# Tuning a two-helix minibinder against a Campylobacter repeat protein

The surface this binder covers is a long run of helices and loops on a tetratricopeptide repeat protein from Campylobacter. Hydrophobic and aromatic side chains gather at either end, with a polar stretch rich in arginine and asparagine between them. An 88-residue minibinder lays two helices across all three areas.

Target sequence: MKKITVFGLMLISALAIDNPMANILKDYENKCNTGDEMACGVAGGVYDFAFEVYGVKQDYGKAMKFYKKGCDNGNYRPCNNLGSMYDNEKGVKQDYKKAFELYTKSCDIGNDALGCRNLGFLYINKHVSGINEKQAFLEGFGRVKKVATSRRILLLAAFWAMYI

Starting binder: SKKIKKVKKHIKTLEKLEKEDEDKLKKLEQKQVEPKEIFDADPESPKVKKQVEKNIEQIAEDDAVVDNELNHIKRAIKVAKKFLKKLQ

Predicted starting complex, target first:
């Protein structure tokens, strides 16, 4: 029979065994809250994509909080991810203007490939005001092409030209 | 007409890409199981902890990339189907 002690070793062991994967997520959250912008991106992603095996259910509210902290602290992938939440109505009302601002920050300041791709498609889909259709397509395609390393993405961008 | 056939072919291509990306997302969900099993078996190992953290970071990155592409493919299919309806 295993020796059971009433000391903190048994309590510590029980806490670690109950949900040890949740402790990993909590560590990322704490790092984000103390200024680690890379940890912010990870924590946001876990809540965004419903990493249930890590003790997490999808929670867009938490995802947005962590992405915003990361974005504000100079991690530009979270800027893109937050923009995508407004673009795709993930837990918030769709807002192409906020998406444009966030994607622009991600692409033009951060050189983030997803941000540039998303900004490009925002232009191509005519969700950017104050620009004519030809100029919008040229701006959008240029940004997708700048970061595209896949024929799939270039095909998708060129395909839109047929239908605008 | 030729234009209708071309649009139908493009929709089929996009639907194939959609299925490929949906399958990738399912595989990414399955990729979570092994790291959890390894970590649960030895949660006090710093080496195991570091490996699991690396897996979380990679899965989150891969999910963002595939989800982004899938969303654009779905929008393209919707627009192309609307366009096809106008031609018919």
């Amino acid at each position: 029979m295993k020796k059971i002690t009433v000391f903190g070793l048994m309590l510590i062991s029980a806490l670690a065994i109950d949900n040890p994967m949740a402790n990993i997520l909590k560590d990322y959250e704490n790092k984000c809250n103390t200024g680690d912008e890379m940890a912010c991106g990870v924590a946001g992603g876990v809540y965004d994509f419903a990493f249930e095996v890590y003790g997490v259910k999808q929670d867009y509210g938490k995802a947005m909080k962590f992405y915003k902290k990361g974005c504000d602290n100079g991690n530009y992938r979270p800027c893109n991810n937050l923009g995508s939440m407004y673009d795709n109505e993930k837990g918030v009302k769709q807002d192409y203007k906020k998406a444009f601002e966030l994607y622009t920050k991600s692409c033009d300041i951060g050189n983030d490939a997803l941000g540039c791709r998303n900004l490009g498609f925002l232009y191509i889909n005519k969700h950017v005001s104050g620009i004519n259709e030809k100029q919008a397509f040229l701006e959008g395609f240029g940004r997708v092409k700048k970061v595209a390393t896949s024929r799939r993405i270039l095909l998708l961008a060129a395909f839109w030209a047929m239908y605008i | 007409s030729k234009k209708i056939k071309k649009v139908k072919k493009h929709i089929k291509t996009l639907e194939k890409l959609e299925k490929e990306d949906e399958d990738k997302l399912k595989k990414l969900e399955q990729k979570q199981v092994e790291p959890k099993e390894i970590f649960d078996a030895d949660p006090e190992s710093p080496k195991v902890k570091k490996q699991v953290e690396k897996n979380i970071e990679q899965i989150a990155e891969d999910d963002a990339v595939v989800d982004n592409e899938l969303n654009h493919i779905k929008r393209a299919i919707k627009v192309a189907k609307k366009f096809l309806k106008k031609l018919q």

At one end, the binder's F39, V52 and I56 meet a patch that includes the target's M21, I24 and Y54. In the middle, binder N68 and H72 hydrogen-bond to target N118. At the far end, both ends of the binder chain rest near the target's F159 and Y163.

Each variant is ranked against the incumbent, the best design up to that point. All structures and binding effects here are computed rather than measured, so they may be mistaken.

## 1. What does P35T do to the starting design?

Predicted binding improves by a large margin, and this variant becomes the incumbent. Position 35, in binder helix 1, is only at the edge of the interface: proline grazes target Y54, and threonine grazes Y54 and M21.

More changes around it. Binder Q32 gains a backbone hydrogen bond to target Y54, binder V33 settles against target V53, and binder I56 reaches target L25, while binder A60 leaves target F51. Proline lacks the amide hydrogen a regular helix needs, so replacing it plausibly lets this segment seat better.

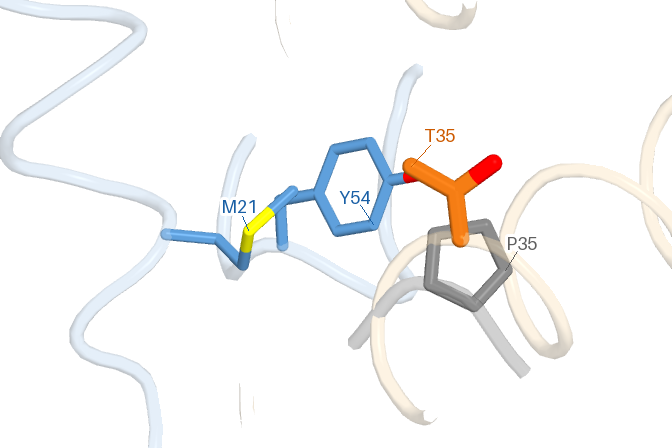
P35T, with the old side chain in gray, the new one in orange, and target M21 and Y54 in blue. The close-ups each come from a single predicted structure, whose polar contacts are dashed; the text follows the consensus of the predictions, so the two can differ.

## 2. How does I56G fare?

It is expected to hurt, so the incumbent stands. In helix 2, isoleucine nestles among the target's M21, L25 and Y54, whereas glycine only skims target A50 and V53. Binder Q32 also rearranges, trading its contacts with target F51 and Y54 for others along the same loop. Lost hydrophobic packing is the likely cost, perhaps compounded by glycine's tendency to loosen helices.

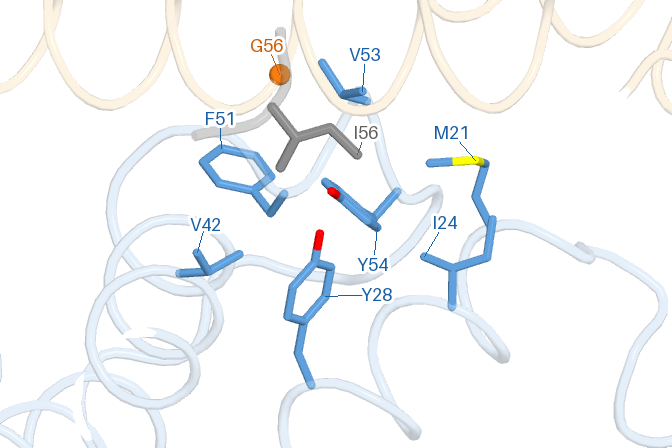
I56G among target residues including M21, I24, F51 and Y54.

## 3. What comes of pairing D40L/N71Q?

Predicted binding is about the same, and neither mutation is kept. In helix 1, leucine rests on target P20, which the aspartate hardly reaches. In helix 2, glutamine lies against target N88 just as asparagine does. Elsewhere, binder R75 picks up target W160 while binder K36 loses target V53, so small gains and losses may cancel.

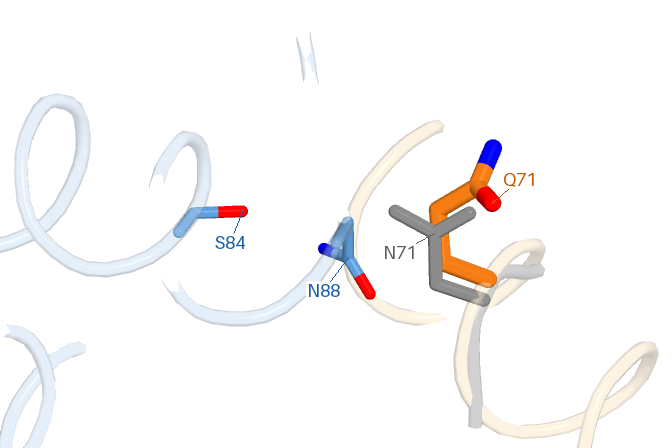
N71Q beside target S84 and N88.

## 4. Does A80S make a difference?

No real change in binding is predicted, and alanine stays. Near the end of helix 2, alanine contacts target Y163, while serine contacts F159 instead. Binder V7 and H10 also lose their contacts with Y163. Either small side chain seems acceptable beside these rings.

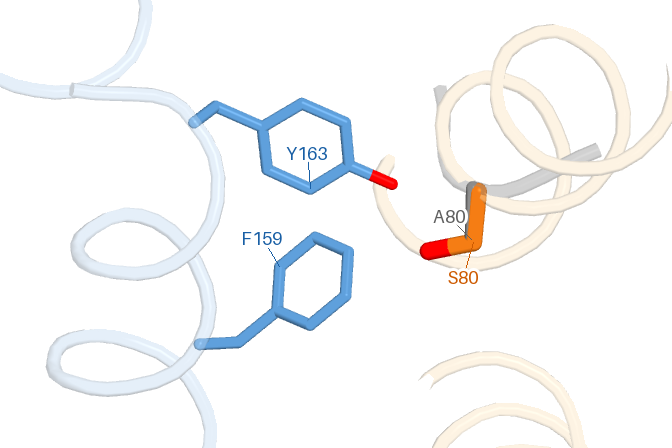
A80S with target F159 and Y163.

## 5. What is the effect of E61I?

Predicted binding is essentially unchanged, as is the incumbent. This helix 2 glutamate forms a salt bridge with target R77, which isoleucine merely brushes. Binder R75 gains contact with target W160. The salt bridge may be worth little overall, as often happens when water competes for both charges.

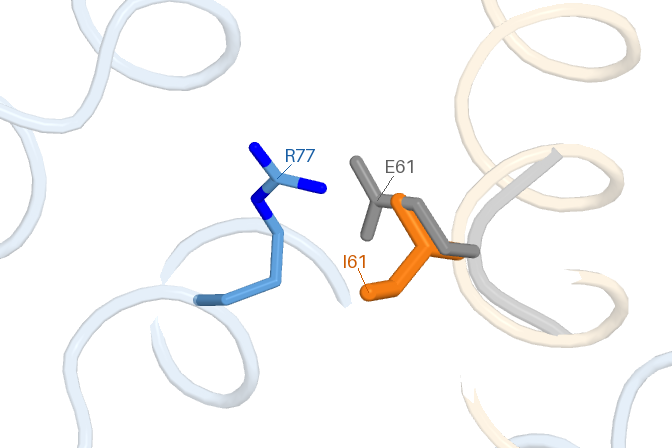
E61I next to target R77.

## 6. How does the same swap fare as E53I?

Predicted binding is reduced, and the mutation is dropped. Binder E53, in helix 2, lies against target Y28 and hydrogen-bonds to it through the backbone. Isoleucine loses that bond and makes only glancing contact with target I24 and Y28. Since the bond involves the backbone, the effect is probably indirect: a side chain branched close to the helix may alter how it sits against the tyrosine.

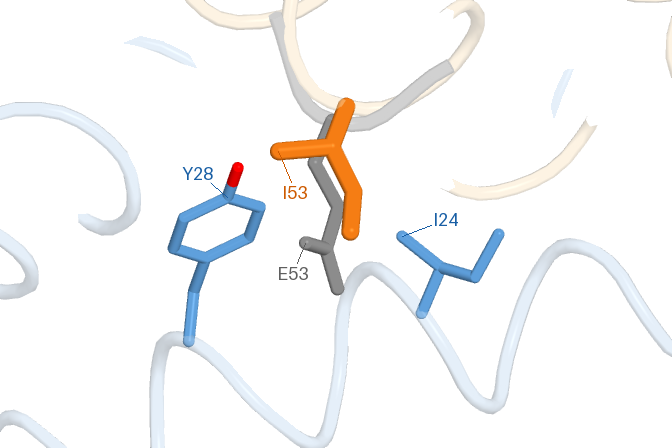
E53I near target I24 and Y28.

## 7. What happens with F39E/D63Y?

The pair leaves predicted binding about level and is not carried forward. In helix 1, phenylalanine covers the target's P20, M21 and I24, while glutamate scarcely reaches I24 and Y54. In helix 2, tyrosine keeps the aspartate's contact with target F49 and adds F51. A hydrophobic loss at one site may offset an aromatic gain at the other, but neither mutation is tested alone.

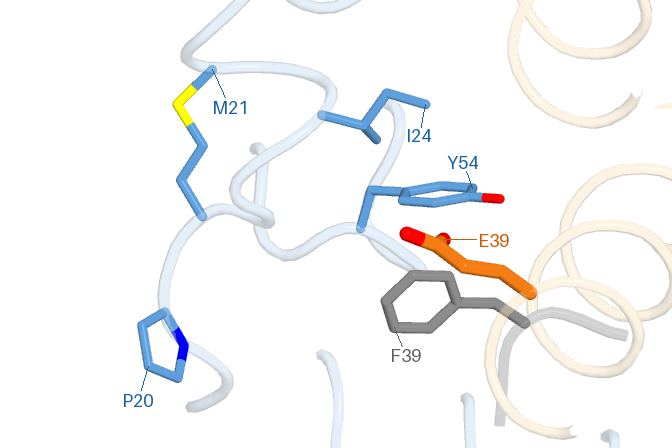
F39E with target P20, M21, I24 and Y54.

## 8. What does L17F change?

It is expected to be neutral, so the incumbent holds. At this helix 1 position, leucine and phenylalanine both lean on target R152 and make a backbone hydrogen bond to it. The ring adds bulk without finding another partner.

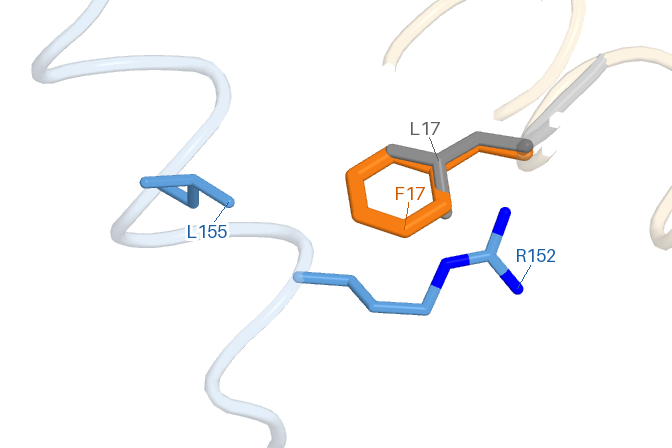
L17F beside target R152 and L155.

## 9. Where does I56F/E61A rank?

It falls below the incumbent, with reduced predicted binding. Phenylalanine retains the isoleucine's contacts with target M21 and Y54 but exchanges L25 for V46 and F51. Further along helix 2, alanine gives up the salt bridge to target R77.

E61I loses that bridge without apparent cost, which hints that the ring fits poorly at position 56. The two mutations arrive together, though, so the cause remains uncertain.

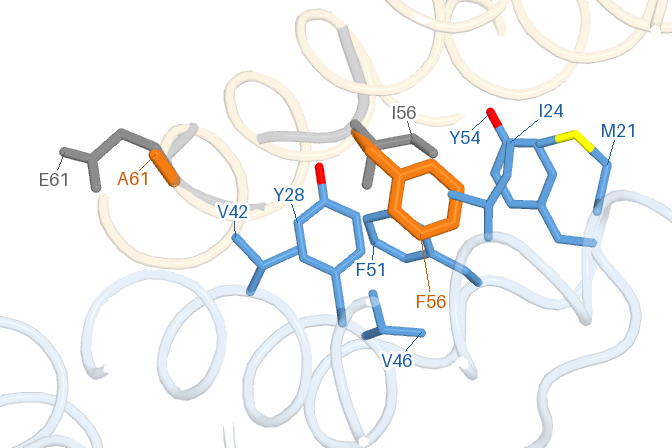
I56F/E61A, with target residues including M21, V46, F51 and Y54.

## 10. Does V7L shift the prediction?

Predicted binding holds steady, and valine is retained. Both side chains touch target Y163 from the start of helix 1, although with leucine present, binder A80 loses its own contact with that ring. The extra carbon seems to offer no net benefit.

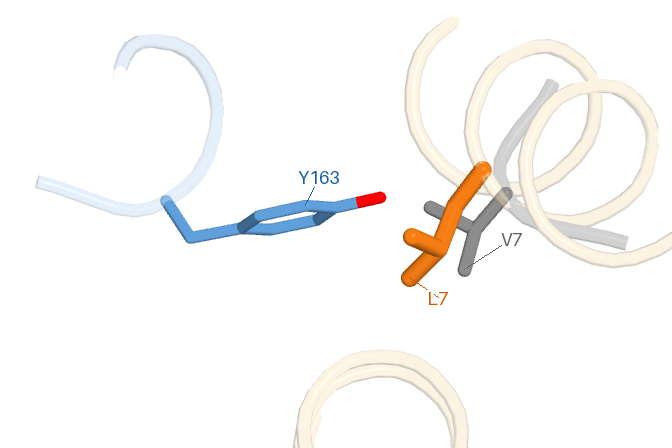
V7L against target Y163.

## 11. What about E53D?

Binding is predicted to stay much the same, so glutamate remains. Aspartate preserves the backbone hydrogen bond to target Y28 and replaces glutamate's packing with a further hydrogen bond to that residue. Binder I56 also comes into contact with the tyrosine. Set beside E53I, this suggests that staying engaged with Y28 matters more than side-chain length.

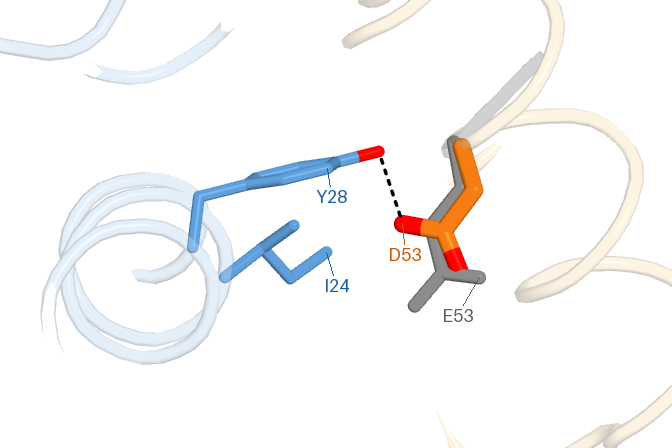
E53D near target I24 and Y28.

## 12. How does the design respond to E57V?

The mutation is expected to hurt and is set aside. One turn along helix 2 from position 53, glutamate hydrogen-bonds to target Y28 and rests against both Y28 and V42. Valine keeps only the V42 contact, and binder E53 loses its backbone bond to the tyrosine too. Again, a branched hydrophobic residue appears unable to sustain the polar contacts around target Y28.

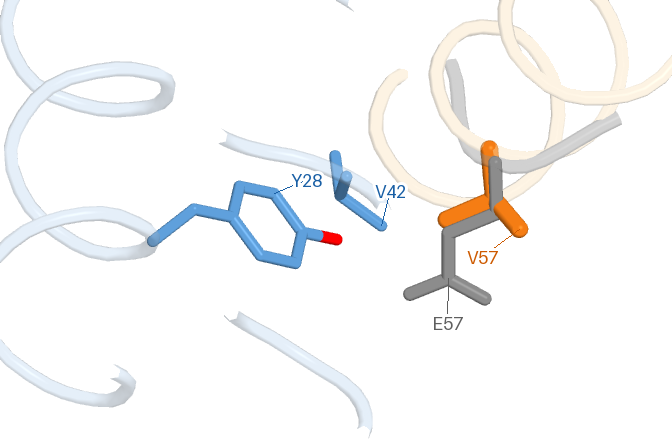
E57V with target Y28 and V42.

## 13. What do L17W/E29K do together?

Predicted binding is improved, and both helix 1 mutations join P35T in the incumbent. Tryptophan loses leucine's backbone hydrogen bond to target R152 but still lies against that residue, and its broad ring extends to target L155 and F159. At position 29, glutamate only grazes target V53, whereas lysine hydrogen-bonds to the backbone of target F49 and A50.

Both changes make chemical sense: tryptophan covers more hydrophobic surface, and lysine can donate hydrogen bonds to loop carbonyls. Either or both could account for the gain.

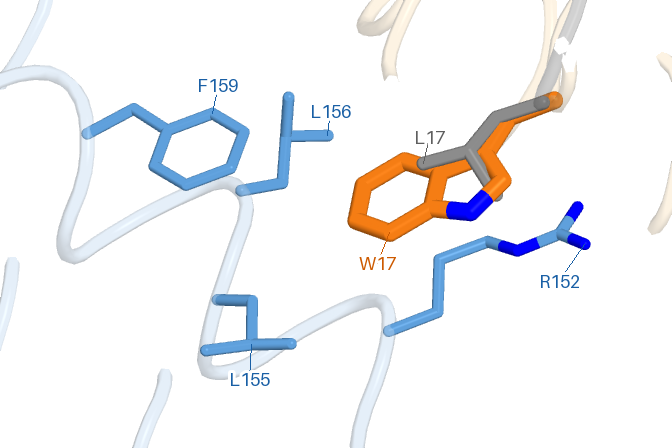
L17W among target R152, L155, L156 and F159.

## 14. Does V65M alter the picture?

Predicted binding is about level with the new incumbent, which stays. Valine and methionine both sit loosely near the target's R77, L114 and R117. The longer, more flexible side chain finds no firmer hold from this spot in helix 2.

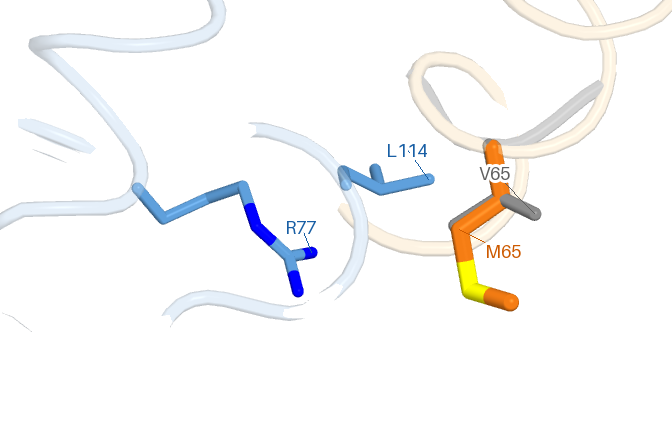
V65M near target R77 and L114.

## 15. How does V33I compare?

It is expected neither to help nor to hurt, and is not adopted. Either side chain reaches from helix 1 to target V53, and isoleucine's added carbon brings no new contact.

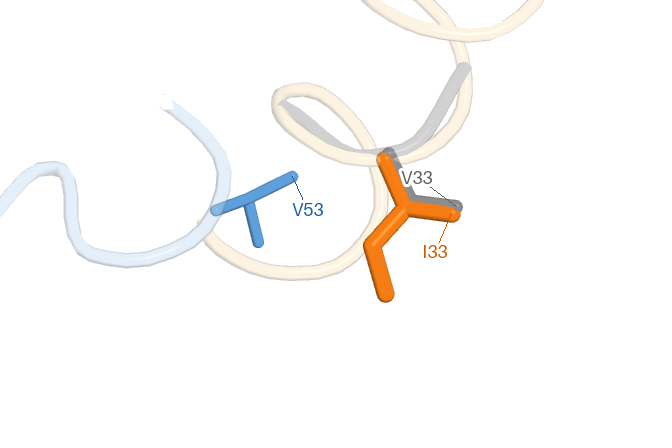
V33I beside target V53.

## 16. What follows from D63N?

Predicted binding is effectively unchanged, so aspartate stays. Both residues sit against target F49 from helix 2, and binder A76 gains a contact with target W160. The negative charge at position 63 appears dispensable.

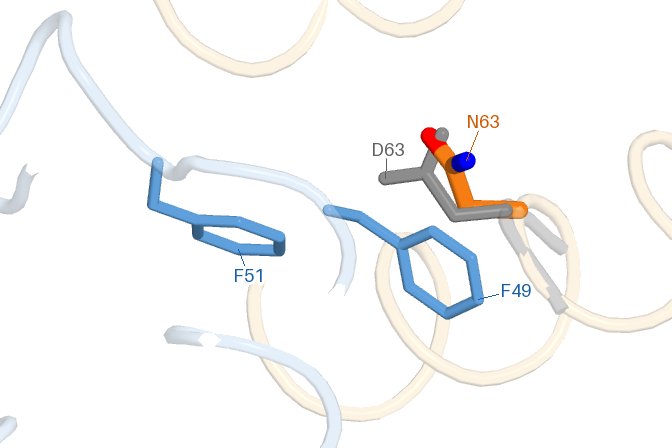
D63N with target F49 and F51.

## What does this target want from a binder?

The best design overall is P35T/L17W/E29K. Its predicted binding is far better than the start's, and its interface is modelled with confidence.

Final binder: SKKIKKVKKHIKTLEKWEKEDEDKLKKLKQKQVETKEIFDADPESPKVKKQVEKNIEQIAEDDAVVDNELNHIKRAIKVAKKFLKKLQ

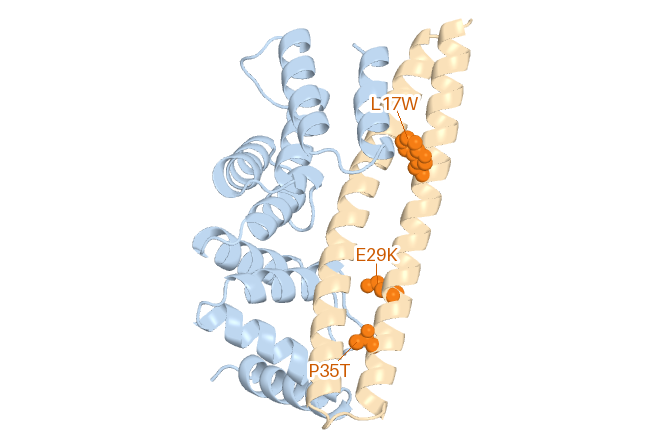
The final complex, with the target in pale blue, the binder in pale orange, and the side chains of L17W, E29K and P35T as orange spheres.

Along the target loop from F49 to Y54, the predictions favor threonine over proline at binder position 35, apparently because it lets neighbors Q32 and V33 engage. They also favor lysine at 29, bonding to that loop's backbone, together with tryptophan at 17, spanning target R152, L155 and F159.

On helix 2, they favor isoleucine at 56 for the hydrophobic patch around target L25 and Y54. Beside target Y28, they favor residues that preserve the hydrogen bonds: glutamate or aspartate at 53, and glutamate at 57. In the model, binder N68, H72 and R75 tie down the polar middle, and binder E20, D21 and E69 pair with target R152, though no variant tests these positions.

The predictions argue against glycine at 56, the I56F/E61A pair, and branched hydrophobic replacements at 53 or 57. Binder positions 7, 33, 61, 63, 65 and 80 tolerate the single mutations tried, with no expected gain.